Biochemist: The target is a DUF4440 domain-containing protein from Actinomyces.

Target sequence: MSRRPHESRTLSRSRTQVHPHPHASEIAPRAAADLYSLLCDAMVAADTKAIDALLTDYCVLTHMTGYPQPKVEWLGDIANGAMRYHSHEVVSVEPDTIAGFPVVRGRTRTTATLWGGRGTWNLQIVGYVVPDADPDPERNPTGFRFSRLDASTW

Starting minibinder sequence: SEEVERLFRELRDKFMQLIADFKSGKDGLTAEEAEKKFDAIAKKYSDLIKEAAKGEPDEEQTKEHLMHMIFHYRTLLERAEKAAAKAAAQ

Predicted starting complex, target first:
């Protein structure tokens, strides 16, 4: 069923791209490095507007604890200080694919105070990426957004 | 090790189920009962995970992850309890 060409976006989410195709464009190593670096910097700065521009609206961060935190909740916890990232010492950032979907695999030594517990750990974030459907070039010039973030240890 | 990873998955599942049961009001589960169940789950899996990690190269990182896990899910339960108390007050 076709849509009428002048229908404005009222409350609809992006209806056409909730997942990349298996042959989706690979993210170039430079763009992968930039996207990951922007995310790490914004986390340390507690800059929720910067983080917002790097994620799709439906992005879920699954923490190392296994809890799947929706974007809105994660940004709220950063804004209210429940999640405070002190530093990310970047060890590696590699483009990759998982089941044909493009990802960025970043590894850091991260120090943070999360829900009252301060720690330093080897944090891996695998970020699934999609083309940026809502560009904010001032905050995110990479052309991509993270659609899913999976945190684990390395 | 695979055993430590399995125990962490089980711990996560137990915590998530307890919080879901509290949020849904399953059989009138009170905050006090939920906290006691939380502590029992945390103790059981702390003992199991510490034993499984003993002597492994990453033993200290495993213990730190365990503490982080407990802090995170305790916070989630506390938030659920506060939300329930607020709803009951209005």
């Amino acid at each position: 069923m076709s849509r009428r060409p002048h229908e404005s976006r009222t409350l609809s989410r992006s209806r056409t791209q909730v997942h990349p195709h298996p042959h989706a464009s690979e993210i170039a190593p430079r763009a992968a490095a930039d996207l990951y670096s922007l995310l790490c910097d914004a986390m340390v700065a507690a800059d929720t507007k910067a983080i917002d521009a790097l994620l799709t609206d439906y992005c879920v961060l699954t923490h190392m604890t296994g809890y799947p935190q929706p974007k809105v909740e994660w940004l709220g916890d950063i804004a209210n200080g429940a999640m405070r990232y002190h530093s990310h010492e970047v060890v590696s950032v590699e483009p990759d694919t998982i089941a044909g979907f493009p990802v960025v695999r970043g590894r850091t030594r991260t120090t943070a105070t999360l829900w009252g517990g301060r720690g330093t750990w080897n944090l891996q974030i695998v970020g699934y990426v999609v083309p940026d459907a809502d560009p904010d070039p001032e905050r995110n010039p990479t052309g991509f957004r993270f659609s899913r973030l999976d945190a684990s240890t390395w | 090790s695979e055993e430590v990873e399995r125990l962490f998955r089980e711990l996560r599942d137990k915590f998530m189920q307890l919080i879901a049961d509290f949020k849904s009001g399953k059989d009138g589960l009170t905050a006090e009962e939920a906290e006691k169940k939380f502590d029992a789950i945390a103790k059981k899996y702390s003992d199991l995970i510490k034993e499984a990690a003993k002597g492994e190269p990453d033993e200290e990182q495993t213990k730190e992850h365990l503490m982080h896990m407990i802090f995170h899910y305790r916070t989630l339960l506390e938030r659920a309890e506060k939300a329930a108390a607020k709803a009951a007050a209005q």

Structural biologist: Every structure and effect on binding here is a computed prediction, presumably a reasonable guess, and none is measured.

Biochemist: Should the Q61E+Y73Q design be considered a downgrade from the starting binder?

Structural biologist: Yes, a large predicted downgrade. On the binder's third helix, Tyr73 lies against target Thr65 and Tyr67 and hydrogen-bonds to their backbone, while binder Gln61 has no steady contact. The variant cannot be placed reliably on the target. Losing the aromatic ring is a plausible cause, though either mutation could contribute.

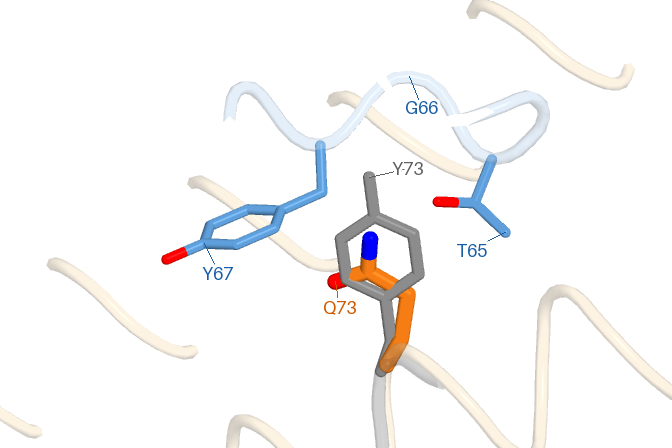
Y73Q overlaid on the earlier pose, with the old side chain gray, the new one orange, and target Thr65, Gly66 and Tyr67 blue. In every panel, a dashed line is a polar contact in that particular model; the text counts only contacts that most of the models share.

Biochemist: How would you categorise R12E+E64D: affinity-enhancing, reducing or neutral?

Structural biologist: Affinity-reducing, by prediction. Binder Arg12, on the first helix, rests against target Gly66, and binder Glu64, on the third, grazes target Thr120. One mutation reverses a charge and the other shortens an acidic side chain, but the resulting pose is too uncertain to say which matters.

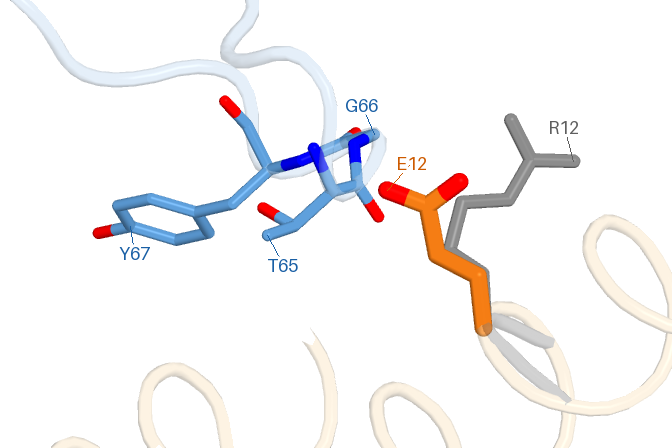
R12E overlaid on the earlier pose, beside target Thr65, Gly66 and Tyr67.

Biochemist: Does H72S+Y73W raise, lower or preserve binding?

Structural biologist: It lowers predicted binding sharply. Binder His72 nestles among target His63, Thr65, Tyr67 and Trp115, hydrogen-bonding to Thr65. Serine is probably too short to fill that space, and tryptophan lacks the hydroxyl of binder Tyr73. No dependable binding arrangement emerges.

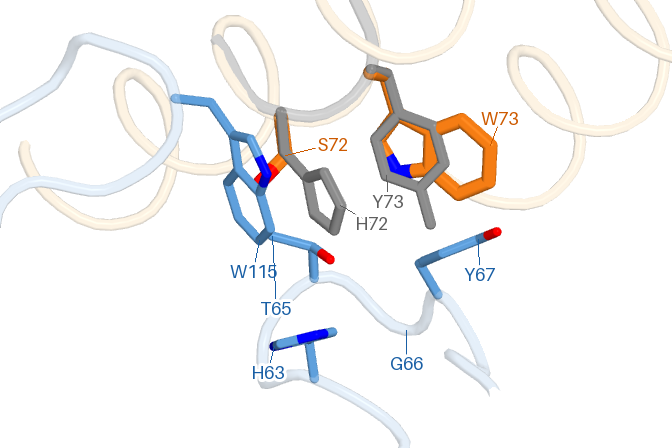
H72S+Y73W overlaid on the earlier pose, with target His63, Thr65, Tyr67 and Trp115.

Biochemist: I'm worried H72M+R79V might wreck binding. Should I be?

Structural biologist: Yes, binding is predicted to worsen greatly, and the binder's placement becomes uncertain. Methionine lacks the ring and hydrogen-bonding nitrogens of binder His72, while valine cannot reproduce the salt bridge from binder Arg79 to target Asp77. Either loss could be responsible.

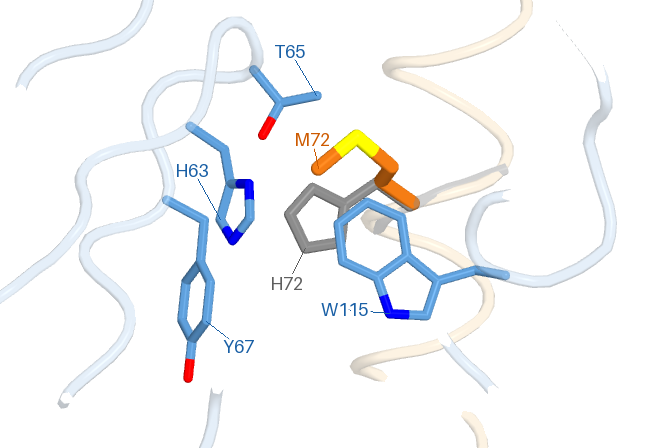
H72M overlaid on the earlier pose, among target His63, Thr65, Tyr67 and Trp115.

Biochemist: Is R12N+L76Q a step down from the parent sequence?

Structural biologist: Yes, a long step down in the predictions, with no trustworthy pose. In the parent, binder Arg12 and Leu76 meet target Gly66 and Tyr67, respectively. Asparagine has less reach, and polar glutamine may suit the aromatic ring less well than leucine. The starting binder remains the parent sequence.

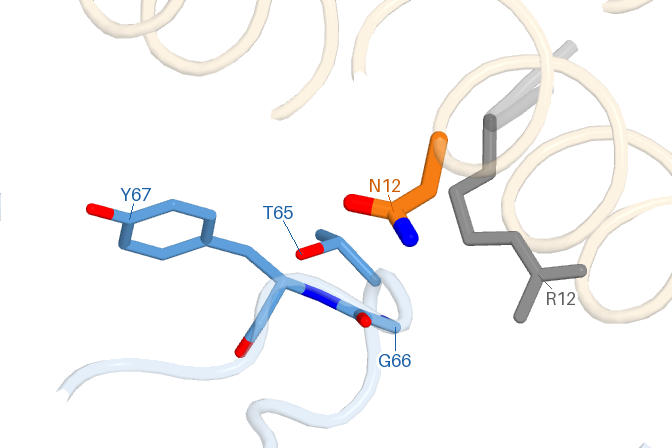
R12N near target Thr65, Gly66 and Tyr67.

Biochemist: Is E33G+E64A affinity-enhancing, reducing or neutral?

Structural biologist: Strongly affinity-enhancing, as modelled, so it becomes the parent sequence. Binder position 33, on the second helix, has no steady target contact before or after. Binder Ala64 just brushes target Trp121, where glutamate grazed Thr120. Nearby, binder Gln61 and His65 gain hydrogen bonds to the backbone of target Asn122 and Met64, respectively, and binder His68 also meets that methionine. Removing the charge at 64 may let the helix settle closer, but neither mutation is tested alone.

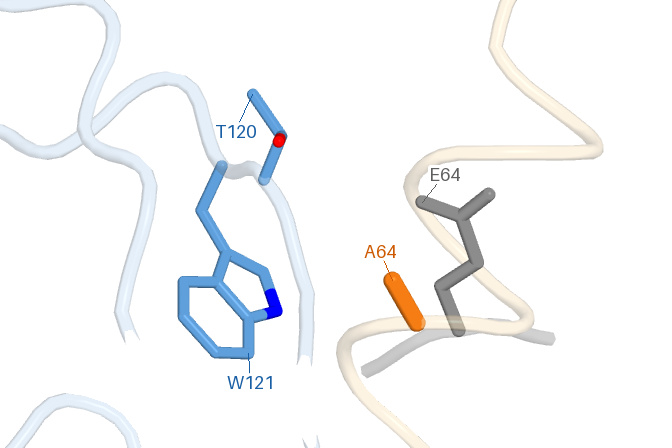
E64A beside target Thr120 and Trp121.

Biochemist: What does Y73H do to binding?

Structural biologist: It is predicted to lower it. Histidine still touches target Thr65, but loses the tyrosine's hydrogen bonds to the backbone of target Thr65 and Tyr67. Binder Phe71 also loses contact with target Trp115. The shorter ring presumably cannot reach where the hydroxyl does.

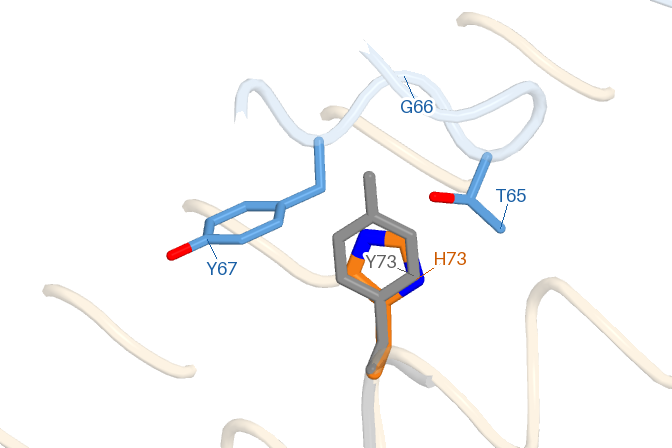
Y73H beside target Thr65, Gly66 and Tyr67.

Biochemist: Should I worry about A64L+H65I?

Structural biologist: No, it is expected to enhance binding greatly. Binder Leu64 spreads across target Gly119, Thr120 and Trp121. Binder Ile65 gives up the histidine's hydrogen bond to the target backbone, but stays against target Met64 and adds Trp121 and Thr153. Binder Gln61 and Met67 gain contacts too, although binder His68 leaves target Thr65. Together, the nonpolar side chains seem to cover the area around target Trp121 better. Both are carried forward.

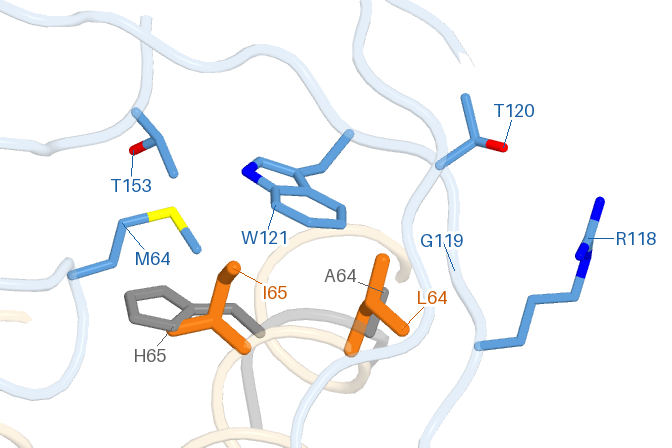
A64L+H65I with target Met64, Gly119, Thr120, Trp121 and Thr153.

Biochemist: Would H68V+H72L count as a downgrade from that parent sequence?

Structural biologist: Yes, a severe one by prediction. In the parent, binder His68 touches target Leu114, Gly117 and Trp121 and hydrogen-bonds to the Gly117 backbone. Valine keeps those neighbours and adds target Trp115, but loses the bond. Binder Leu72 loses target His63 and the hydrogen bond to target Thr65, and binder Tyr73 loses its own bond to that threonine. Nonpolar contact apparently fails to compensate, though the blame cannot be divided.

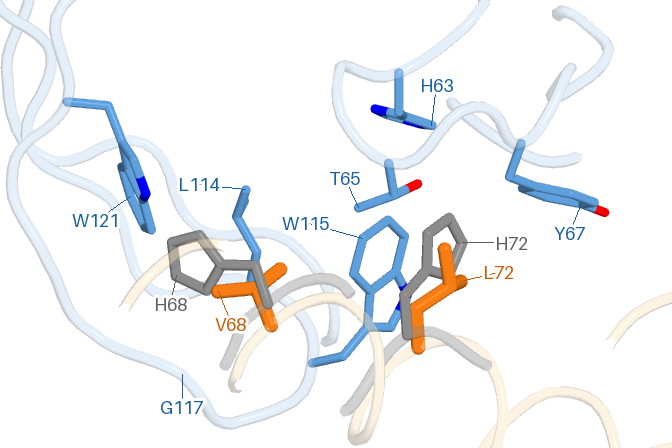
H68V+H72L with target His63, Thr65, Leu114, Trp115, Gly117 and Trp121.

Biochemist: Which affinity category does H68L+Y73R fall into?

Structural biologist: Strongly affinity-reducing, as computed. Binder Leu68 contacts target Leu114 and Trp115, without the bond to Gly117. Binder Arg73 still bonds to the backbone of target Thr65, but no longer rests against that residue or bonds to target Tyr67. Binder Leu64 and Ile65 shed contacts as well. Flexible arginine may be a poor substitute for a rigid ring, but this pair alone cannot show that.

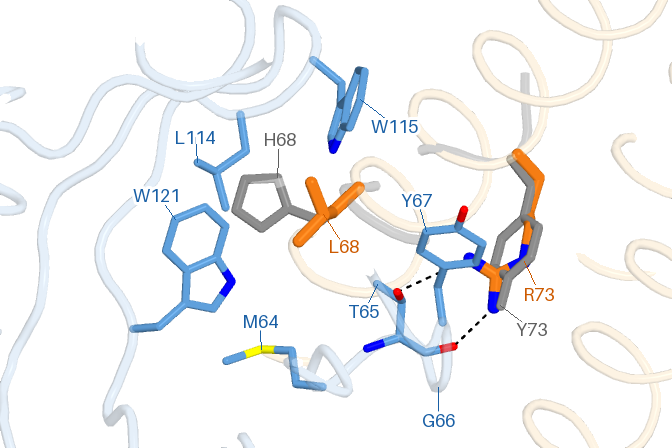
H68L+Y73R with target Thr65, Tyr67, Leu114, Trp115 and Trp121.

Biochemist: Does binding rise, fall or hold with Q61E+I65E?

Structural biologist: Predicted binding falls steeply, with no convincing pose. In the parent, binder Gln61 and Ile65 both touch target Trp121 and Thr153, and the glutamine bonds to the backbone of target Asn122. Burying negative charges against this largely nonpolar patch is probably costly, because they must shed water.

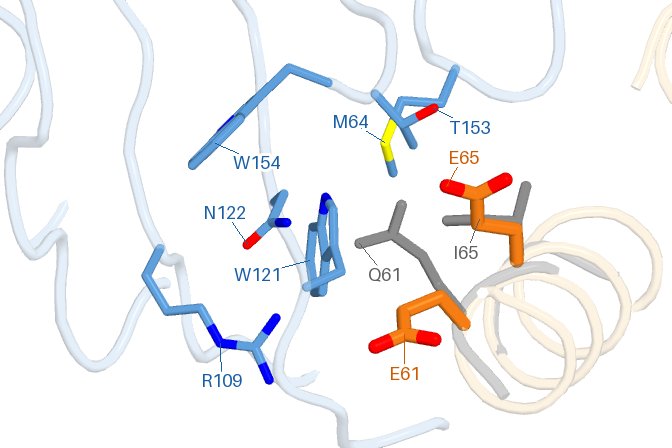
Q61E+I65E overlaid on the earlier pose, near target Met64, Trp121, Asn122 and Thr153.

Biochemist: Is there reason to fear for binding with R12H+Y73L?

Structural biologist: Yes, it is predicted to be much weaker. Binder His12 touches target Tyr67 instead of Gly66, while binder Leu73 makes no lasting target contact. Binder His72 also loses target His63 and its bond to target Thr65. Leucine's side chain cannot hydrogen-bond, which fits the other results at 73, although R12H may contribute.

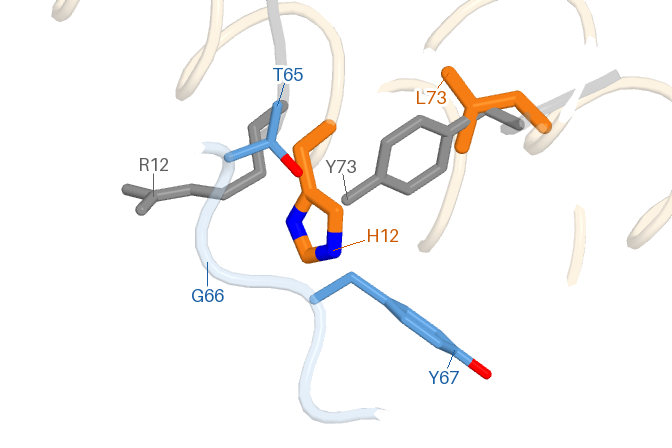
R12H+Y73L beside target Thr65, Gly66 and Tyr67.

Biochemist: Should H72M+R79N rank below the parent sequence?

Structural biologist: Yes, far below in the predictions, and its placement is unreliable. Methionine again removes the binder's His72 ring, and neutral asparagine cannot replace the salt bridges that binder Arg79 makes here with target Glu73 and Asp77. Both designs with methionine also lose the arginine, so the effects remain entangled.

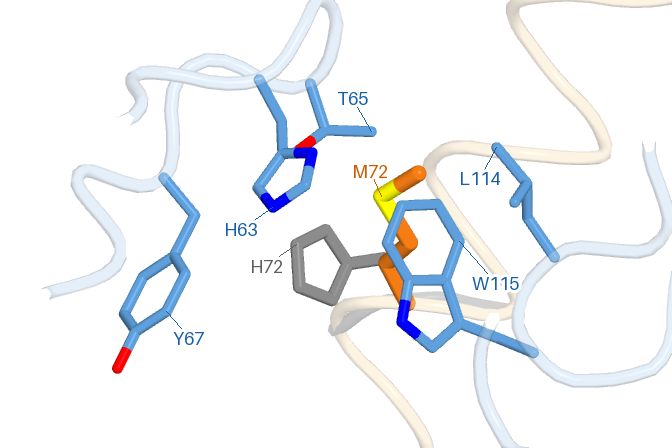
H72M overlaid on the earlier pose, with target His63, Thr65, Tyr67 and Trp115.

Biochemist: How would you classify the effect of H68D+T75W on affinity?

Structural biologist: As a large predicted reduction. Binder Asp68 touches target Thr65, Trp115 and Trp121, but loses Leu114 and the bond to Gly117. Binder Trp75 reaches target Ala82 and Trp115, where threonine only skimmed the latter, yet binder Leu64 and Ile65 lose contacts. A charge between the target's tryptophans may outweigh any benefit from the added bulk.

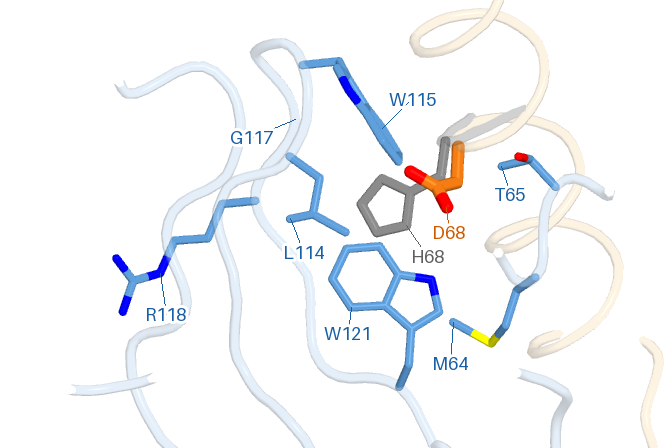
H68D among target Thr65, Leu114, Trp115, Gly117 and Trp121.

Biochemist: Does H68L alone raise, lower or preserve binding?

Structural biologist: It raises predicted binding and joins the parent sequence. Binder Leu68 forfeits the bond to target Gly117 but fits among target Thr65, Leu114, Trp115 and Trp121. Binder Gln61 gains a bond to the backbone of target Thr120, while it and binder Leu64 give up some contacts. Leucine plausibly suits this hydrophobic pocket. This also points to Y73R as the damaging mutation in H68L+Y73R.

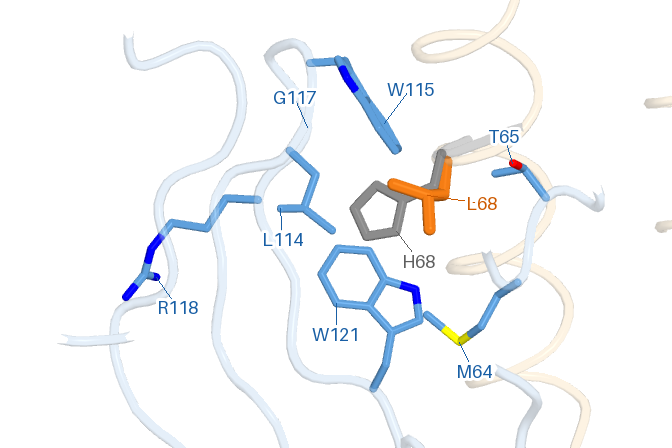
H68L among target Thr65, Leu114, Trp115 and Trp121.

Biochemist: Could F71I wreck binding?

Structural biologist: No, it seems to leave predicted binding about the same. Binder Phe71 lies along target Trp115, Gly116 and Gly117, whereas isoleucine keeps only Trp115. Binder Ile65 regains contact with target Met64 and Trp121, perhaps offsetting the loss. The parent sequence keeps Phe71.

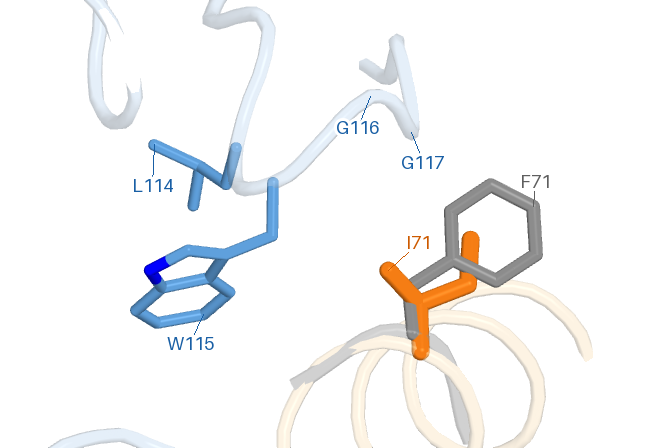
F71I beside target Trp115, Gly116 and Gly117.

Biochemist: Which design comes out best overall?

Structural biologist: The one carrying E33G+E64L+H65I+H68L, with a confidently modelled interface and far better predicted binding than the start.

Its sequence: SEEVERLFRELRDKFMQLIADFKSGKDGLTAEGAEKKFDAIAKKYSDLIKEAAKGEPDEEQTKLILMLMIFHYRTLLERAEKAAAKAAAQ

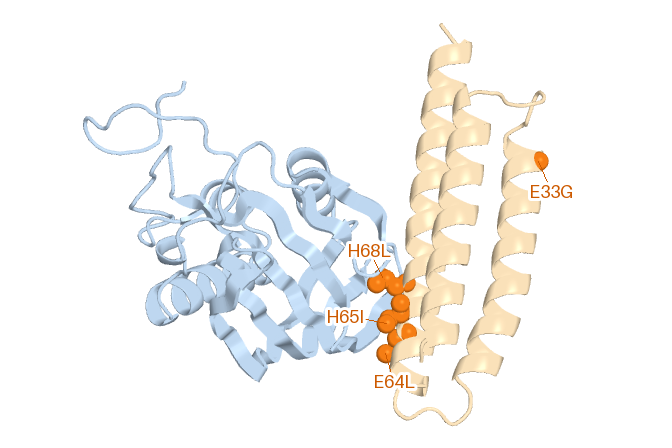
The final complex, with the target pale blue, the binder pale orange and side chains that differ from the start as orange spheres.

Biochemist: What does this target want from a binder?

Structural biologist: The predictions favor a third helix with a nonpolar stretch followed by polar rings. Binder Leu64, Ile65 and Leu68 cover the target surface around Leu114, Trp115, Trp121 and Thr153, with binder Gln61 hydrogen-bonding to the neighbouring backbone. Binder His72 and Tyr73 combine ring contacts with hydrogen bonds around target Thr65 and Tyr67. Keeping binder Arg12, Leu76 and the salt-bridging Arg79 also looks prudent, although, like His72, they change only in paired mutations. Binder position 71 accepts phenylalanine or isoleucine.

The predictions argue against acidic side chains at binder positions 61, 64, 65 and 68, again on paired evidence, and against replacing binder His72 or Tyr73. They favor trading a hydrogen bond for hydrophobic contact near target Trp121, while preserving the bonds around target Thr65.